Client: The target is a ribosomal protein eL8/eL30/eS12/Gadd45 domain-containing protein: MNLQNLGLLKKAGKIIVGRKAIKYKKKKIKLIILARDLSYRSRRDIQLFAEKNGIDIIIGPTMSEIGEALGSRPVGIIGVCGPYHSLILRK

The starting nanobody, numbered sequentially, is: EVQLVESGGGLVQAGGSLRLFCAASGFTFDLTRMAWLRQAPGKRREWVALIYSLGGTNYADSVKDRFTISRDNAKNTVSLQMNSLKPEDTAIYFCARYFLGRFDLWGQGTQVTVSS

This is the structural model for those sequences.
């Protein structure tokens, strides 16, 4: 995962932060990234939502690492708008 | 390394049953959608069944009620139980990962031949 591109995409308005915003903007989202230290219950809730809506999930770094890449507090769940998800998946 | 390996193919009489297995490695299997596809001689590859990470399933009309896709996330395996087999089910069967709108990882396939 390319964390530097995460910050660039946030500035471009292509990163959706948090469960509520992701559910509201679900049609824009191509990929969901979950922090690896997200609780099982929170991960399960998002898996159910993603499955219902045909959205794929990957596991990213810790909440703290995601927050640092975004210039924010720790973040457990983010959505990436398509087609920009490819810029994050390249290593 | 990322791999999918199919097994369980063979020759079976019409009306019989066969169970295919797919072993996955090198990726987060329990978050992925997995599928079986098949390709008969001279035909285009077609999807057969899809299974979501939490166990939801979807089937092609031609195999509905005869085939059952399942997964074991502890063993990183996908299975296809094939019942009431017909000669037209003869094909190479492929296990695949469905990710970001495409089948982006494939096994080598396993041959299923149904004789009358």
């Amino acid at each position: 995962m390319n964390l530097q591109n995460l910050g660039l995409l946030k500035k471009a308005g292509k990163i959706i932060v948090g469960r509520k915003a992701i559910k509201y903007k679900k049609k824009k989202i191509k990929l969901i990234i979950l922090a690896r230290d997200l609780s099982y219950r929170s991960r399960r809730d998002i898996q159910l939502f993603a499955e219902k809506n045909g959205i794929d999930i990957i596991i990213g770094p810790t909440m703290s690492e995601i927050g640092e890449a975004l210039g924010s507090r720790p973040v457990g769940i983010i959505g990436v708008c398509g087609p920009y998800h490819s810029l994050i998946l390249r290593k | 390394e990322v791999q999918l390996v199919e097994s369980g193919g063979g020759l079976v009489q019409a009306g019989g049953s066969l169970r295919l297995f797919c072993a996955a490695s090198g990726f987060t299997f329990d978050l992925t959608r997995m599928a079986w596809l098949r390709q008969a001689p001279g035909k285009r590859r077609e999807w057969v069944a899809l299974i979501y990470s939490l166990g939801g399933t979807n089937y092609a009309d031609s195999v509905k009620d005869r085939f059952t896709i399942s997964r074991d996330n502890a063993k990183n395996t996908v299975s296809l139980q094939m019942n009431s087999l017909k000669p037209e089910d003869t094909a190479i069967y492929f296990c695949a990962r469905y990710f970001l709108g495409r089948f982006d990882l494939w096994g080598q396939g396993t041959q299923v031949t149904v004789s009358s």

Consultant: All structures and mutation effects here are computed predictions, not measurements.

Client: Is G55R+L100I likely to gain or lose affinity?

Consultant: Likely to lose it. In CDR3, I100 keeps leucine's backbone hydrogen bond to target D56 and its contact with H85, but gives up target K30 and L31. Binder position 55 only grazes E51 either way. The lost packing may be responsible, though the mutations aren't separated.

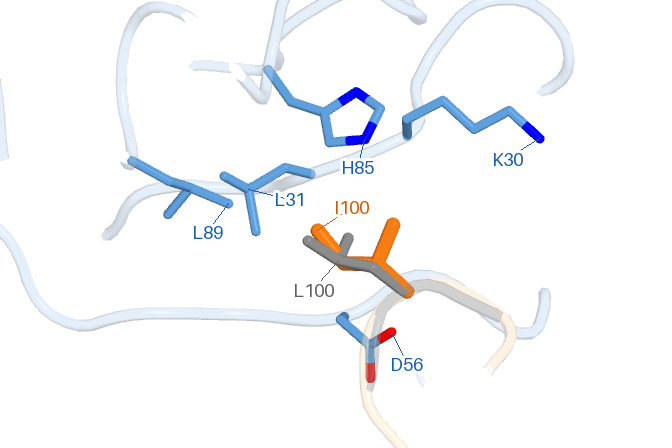
L100I beside target K30, L31, D56 and H85, with the old side chain gray, the new one orange and target residues blue. The close-ups each come from a single predicted structure, whose polar contacts are dashed; the text goes by what most predictions agree on, which may be fewer bonds.

Client: Is L100F a stronger or weaker binder than the parent?

Consultant: Much weaker, by prediction. The variant has no reliable placement on the target. Phenylalanine is hydrophobic too, so its rigid ring may simply suit the site by target K30, L31 and H85 less well than leucine.

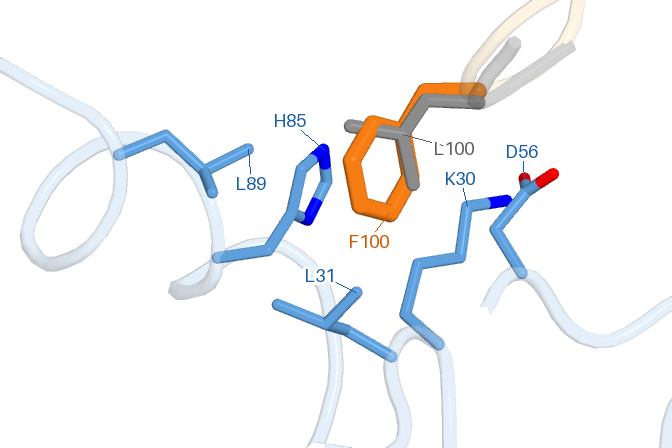
L100F with target K30, L31, D56, H85 and L89.

Client: How would R33F+S53W+L54F change the interaction?

Consultant: It would likely weaken it greatly, leaving the binding mode uncertain. R33F removes CDR1's salt bridge to target D56. In CDR2, large rings replace S53, which skims target Q47 and E51, and L54, which rests on Q47, L48 and E51. Lost charge pairing or crowding could each contribute.

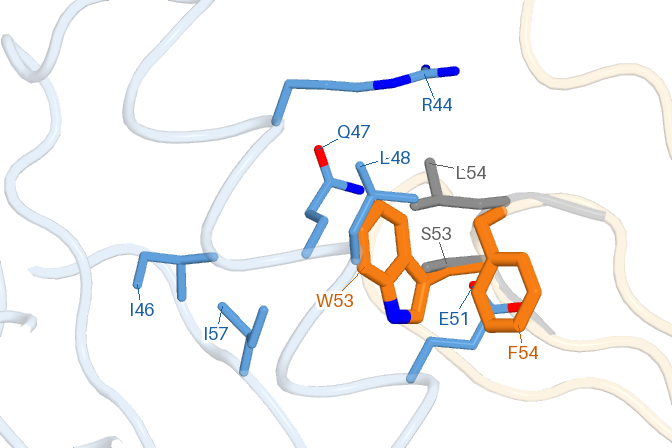
L54F and S53W, laid onto the parent's pose, near target Q47, L48 and E51.

Client: Is binding lost with L54V+F99I+L100M?

Consultant: Yes, predicted binding declines sharply, and no dependable arrangement emerges. The parent's F99 lies against target L31, D56 and I58, while its L54 and L100 also supply packing. The replacements are all hydrophobic, which suggests shape matters, but I can't single one out.

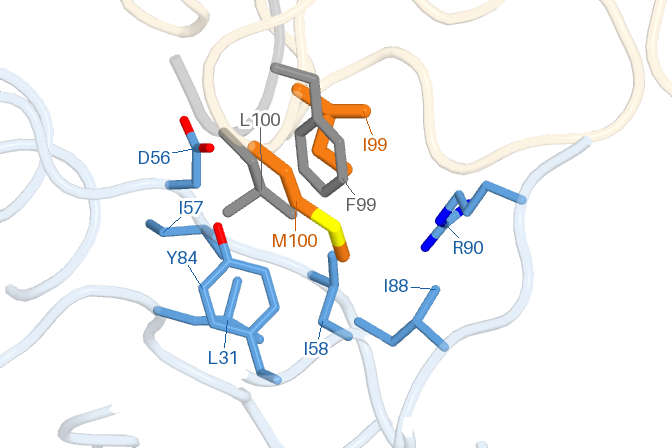
L100M and F99I with target L31, D56, I57 and I58.

Client: What happens to binding with L54K?

Consultant: It likely drops steeply, with no trustworthy model of the complex. Lysine could in principle pair with target E51, but leucine covers target L48 and the neighboring Q47 and E51. That stretch of helix seems to prefer a nonpolar partner here.

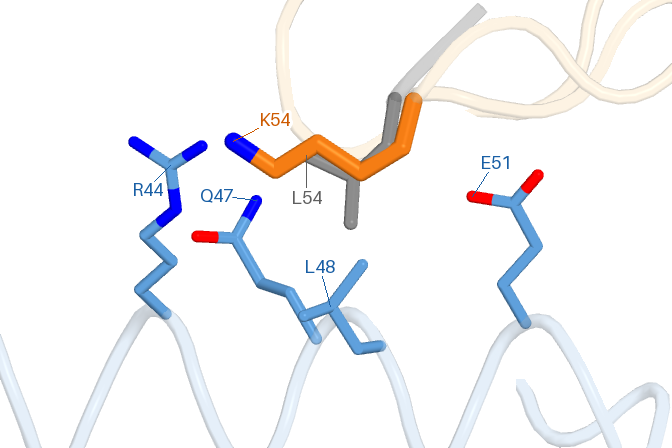
L54K with target R44, Q47, L48 and E51.

Client: Is Y98V+L100H likely to gain or lose affinity?

Consultant: Likely to lose a great deal, and its position on the target is unresolved. Binder Y98 only brushes target D56, whereas L100 packs against the target, so a polar ring at 100 is a plausible cause. Y98V could also disturb the loop.

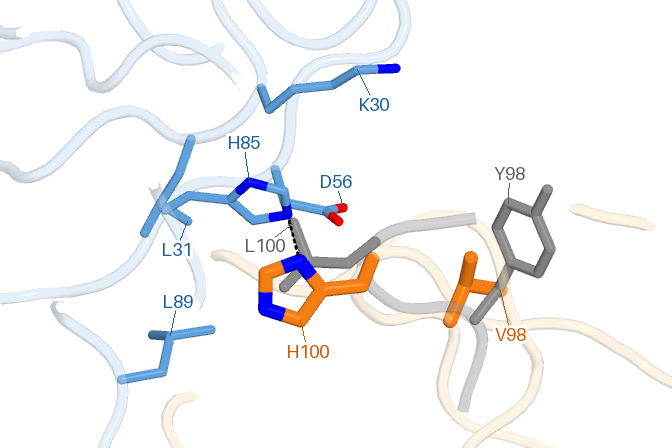
L100H and Y98V with target K30, L31, D56 and H85.

Client: Is Y52N stronger or weaker than the parent?

Consultant: Stronger in the predictions, so it becomes the parent. Asparagine still leans on target E51, which gains a backbone hydrogen bond with binder S53 and loses one with L54. Binder L100 also slips off target L31. Removing the ring may let CDR2 settle differently around E51.

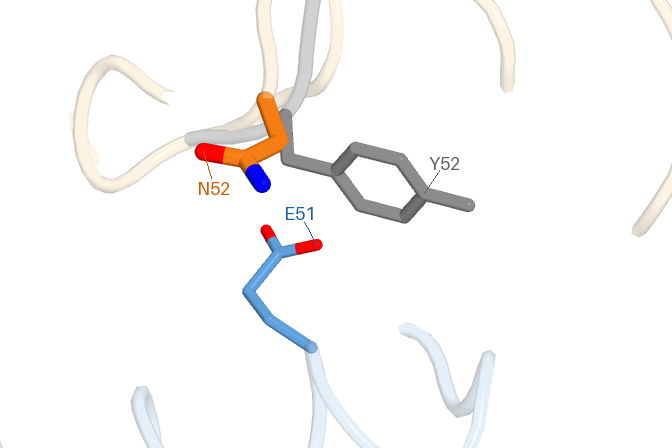
Y52N beside target E51.

Client: How would F99H+L100N change the interaction?

Consultant: It would be expected to weaken it severely, and the variant can't be placed with confidence. Polar side chains replace F99, which covers target L31 and I58, and L100, which meets H85. CDR3 probably needs that hydrophobic surface.

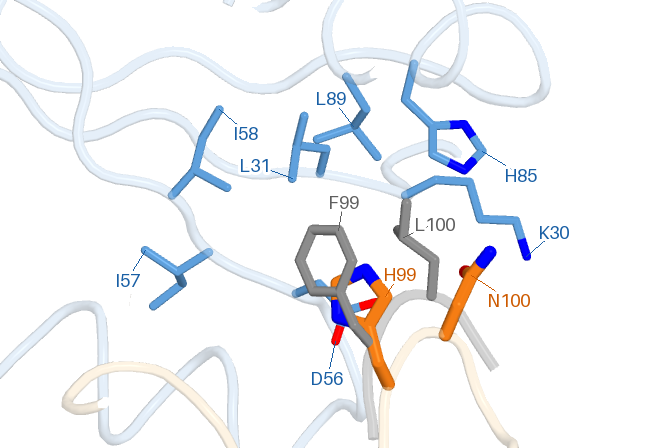
F99H and L100N with target L31, D56, I58 and H85.

Client: Is binding lost with L31K+S53G+L54S?

Consultant: Yes, modelled binding falls heavily, with no settled orientation. In the parent, binder L31 sits against target R43, Q47 and I59, so lysine could bring like charges together. S53G removes a hydroxyl that bonds to target E51, and L54S strips away helix packing. Any of these could hurt.

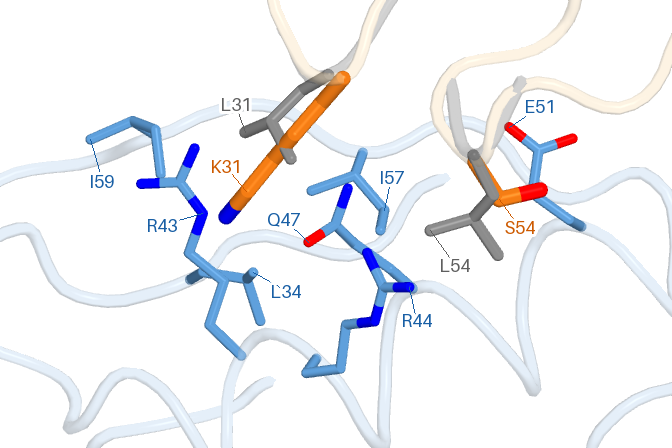
L54S and L31K, laid onto the parent's pose, near target R43, Q47, E51 and I59.

Client: What happens to binding with L31M+S53T+L100V?

Consultant: It likely goes far down. Binder M31 trades target R43 for I57. T53 keeps serine's bonding to target E51 and adds packing and hydrogen bonds to Q47, while V100 retains D56 and H85. These contacts don't explain the drop.

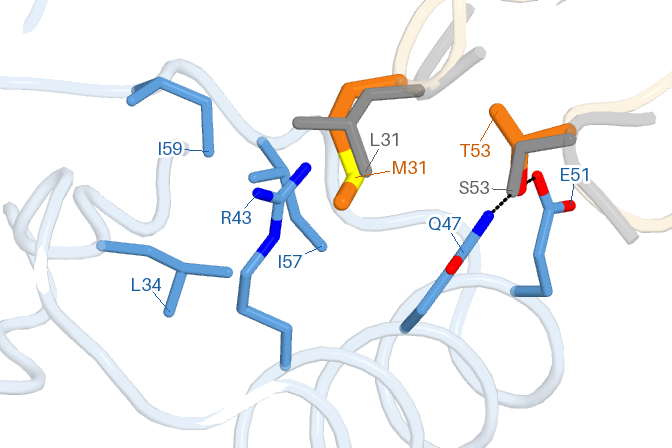
L31M and S53T with target R43, Q47, E51, I57 and I59.

Client: Is S53N likely to gain or lose affinity?

Consultant: Likely to lose it. Serine hydrogen-bonds to target E51 through backbone and side chain, whereas asparagine only skirts Q47 and E51. Binder T28 also leaves target I59. The amide apparently can't reproduce serine's geometry.

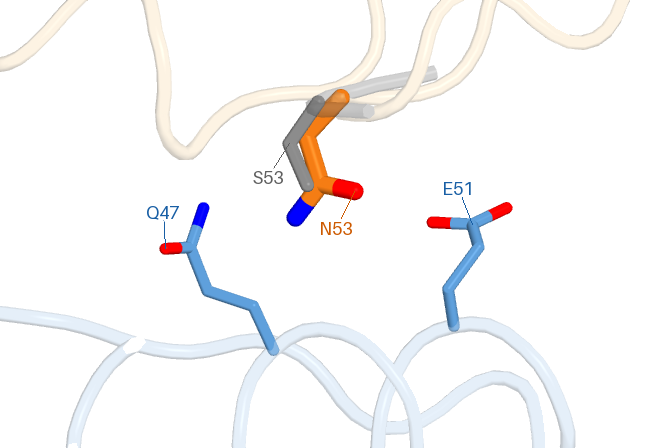
S53N with target Q47 and E51.

Client: Is N52K+S53M stronger or weaker than the parent?

Consultant: Predicted stronger, and both mutations carry forward. M53 gives up serine's side-chain hydrogen bond but keeps the backbone one to target E51, and now nestles against Q47, A50, E51 and I57. K52 still touches E51, where its positive charge may help. Binder L54 and G56 gain backbone bonds to E51, and binder L31 reaches target I57, though T28 loses I59. Added packing and charge complementarity are both plausible reasons.

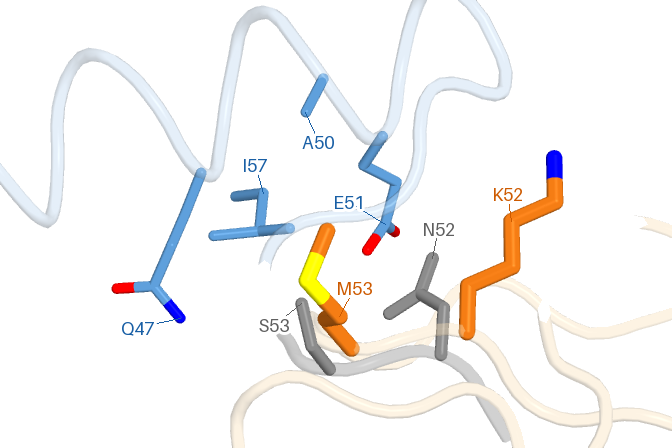
S53M and N52K with target Q47, A50, E51 and I57.

Client: How would L100V change the interaction?

Consultant: It would likely weaken it. Valine keeps the backbone bond to target D56 and the contact with H85, so the partners offer no explanation. A shorter chain branching next to the backbone may fit less snugly.

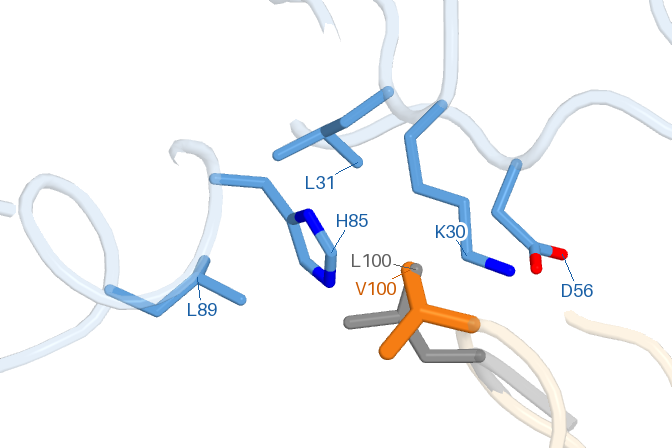
L100V with target K30, L31, D56, H85 and L89.

Client: Is binding lost with L31Q+L54N+G56R?

Consultant: Yes, computed binding declines drastically, and the docking becomes uncertain. Amides replace the binder leucines that cover target I57, I59 and L48. Arginine replaces a glycine whose backbone bonds to target E51. Lost hydrophobic contact is a reasonable guess, but loop strain is possible too.

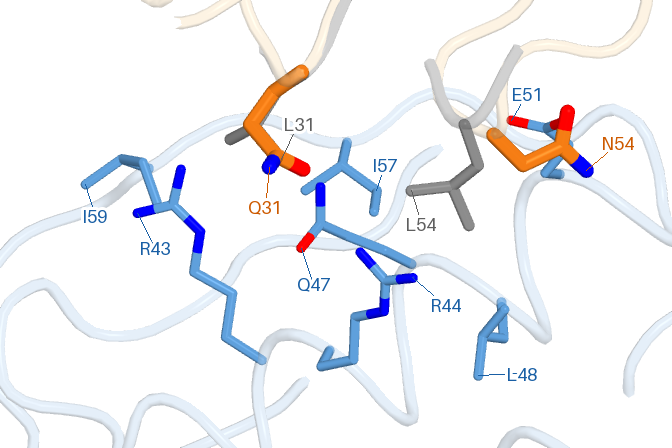
L31Q and L54N, laid onto the parent's pose, near target R43, Q47, L48, E51, I57 and I59.

Client: What happens to binding with T32S+R33K+Y98R?

Consultant: It likely goes up, making this the new parent. K33 preserves the salt bridge to target D56, R98 remains at that residue's fringe like the tyrosine, and position 32 has no lasting target contact either way. Binder T28 regains target I59, while G56 loses its bond to E51. Extra positive charge near D56 may help, but no mutation can take the credit alone.

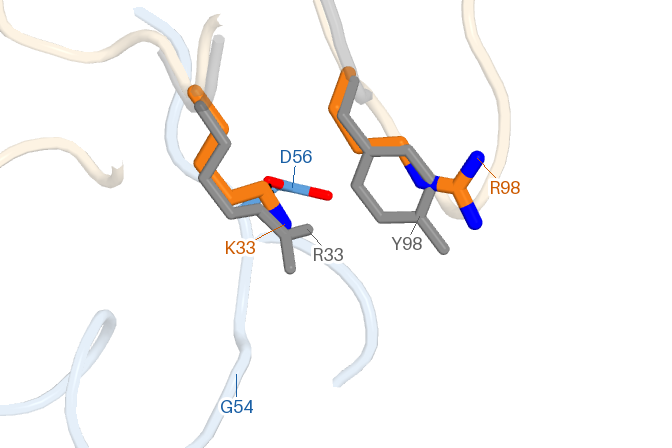
R33K and Y98R with target G54 and D56.

Client: Is L100W likely to gain or lose affinity?

Consultant: Likely to lose a lot. Tryptophan keeps leucine's contacts, adds target K30 and hydrogen-bonds to H85. Binder G56 recovers its bond to E51, but T28 comes off I59. The bulky ring may shift the nanobody unfavorably despite touching more.

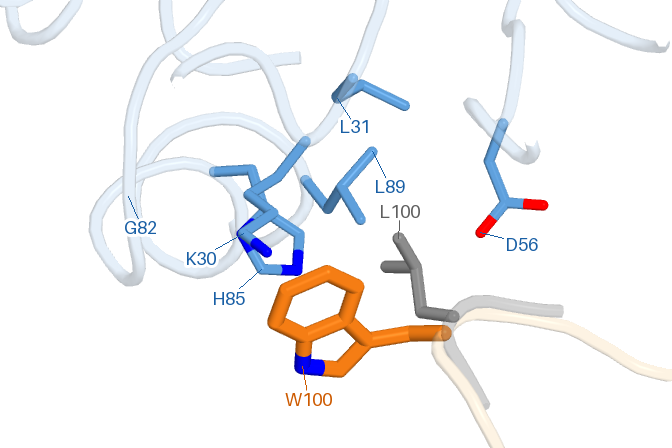
L100W with target K30, L31, D56, H85 and L89.

Client: Is M53S+G56S+L100F stronger or weaker than the parent?

Consultant: Far weaker, as modelled. S53 hydrogen-bonds to target E51 but surrenders methionine's packing against Q47, E51 and I57. S56, like glycine, scarcely meets E51. F100 spreads beyond H85 onto target K30, L31, D56 and L89, while binder F99 loses target L31, perhaps displaced by its neighbor. L100F was also unfavorable alone, though M53S may add to the loss.

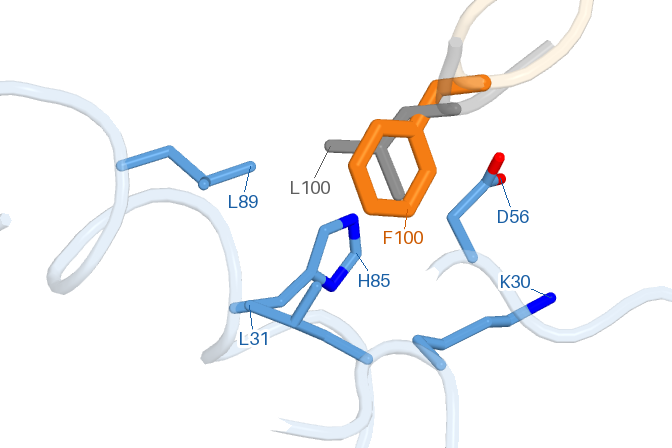
L100F with target K30, L31, D56, H85 and L89.

Client: Which design is best overall?

Consultant: The one carrying T32S+R33K+Y52K+S53M+Y98R. It is predicted to bind far better than the start, with a confidently modelled interface: EVQLVESGGGLVQAGGSLRLFCAASGFTFDLSKMAWLRQAPGKRREWVALIKMLGGTNYADSVKDRFTISRDNAKNTVSLQMNSLKPEDTAIYFCARRFLGRFDLWGQGTQVTVSS

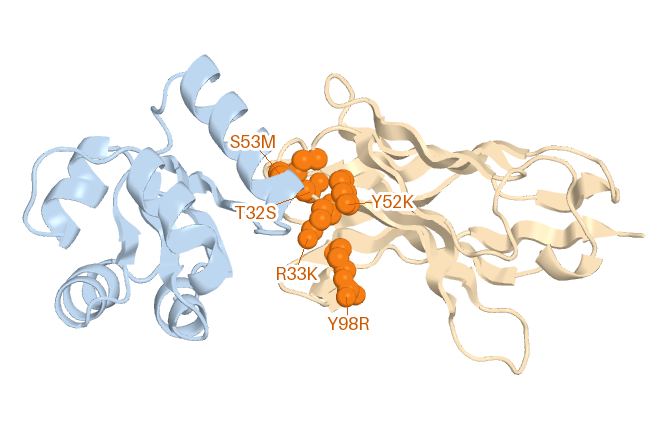
The final complex, with the target pale blue, the binder pale orange and side chains that differ from the start as orange spheres.

Client: What does this target want from a binder?

Consultant: The predictions favor hydrophobic packing flanked by complementary charges. In CDR1, that means leucine at 31 against target R43, Q47, I57 and I59, acidic D30 paired with R43, and a basic residue at 33 paired with D56. D30 is never varied, so its role rests on the structure alone.

In CDR2, they favor lysine at 52 together with methionine at 53, and leucine at 54, covering the target helix from Q47 to E51 with backbone hydrogen bonds to E51. In CDR3, they favor phenylalanine at 99 over target L31, I58 and L89, and leucine at 100 against H85, its backbone bonded to D56.

They disfavor lysine at 54, asparagine at 53, and aromatic rings or valine at 100. Polar replacements at 31 and 99 also look unfavorable, though they appear only alongside other mutations. Extra contacts alone are no guarantee of better predicted binding.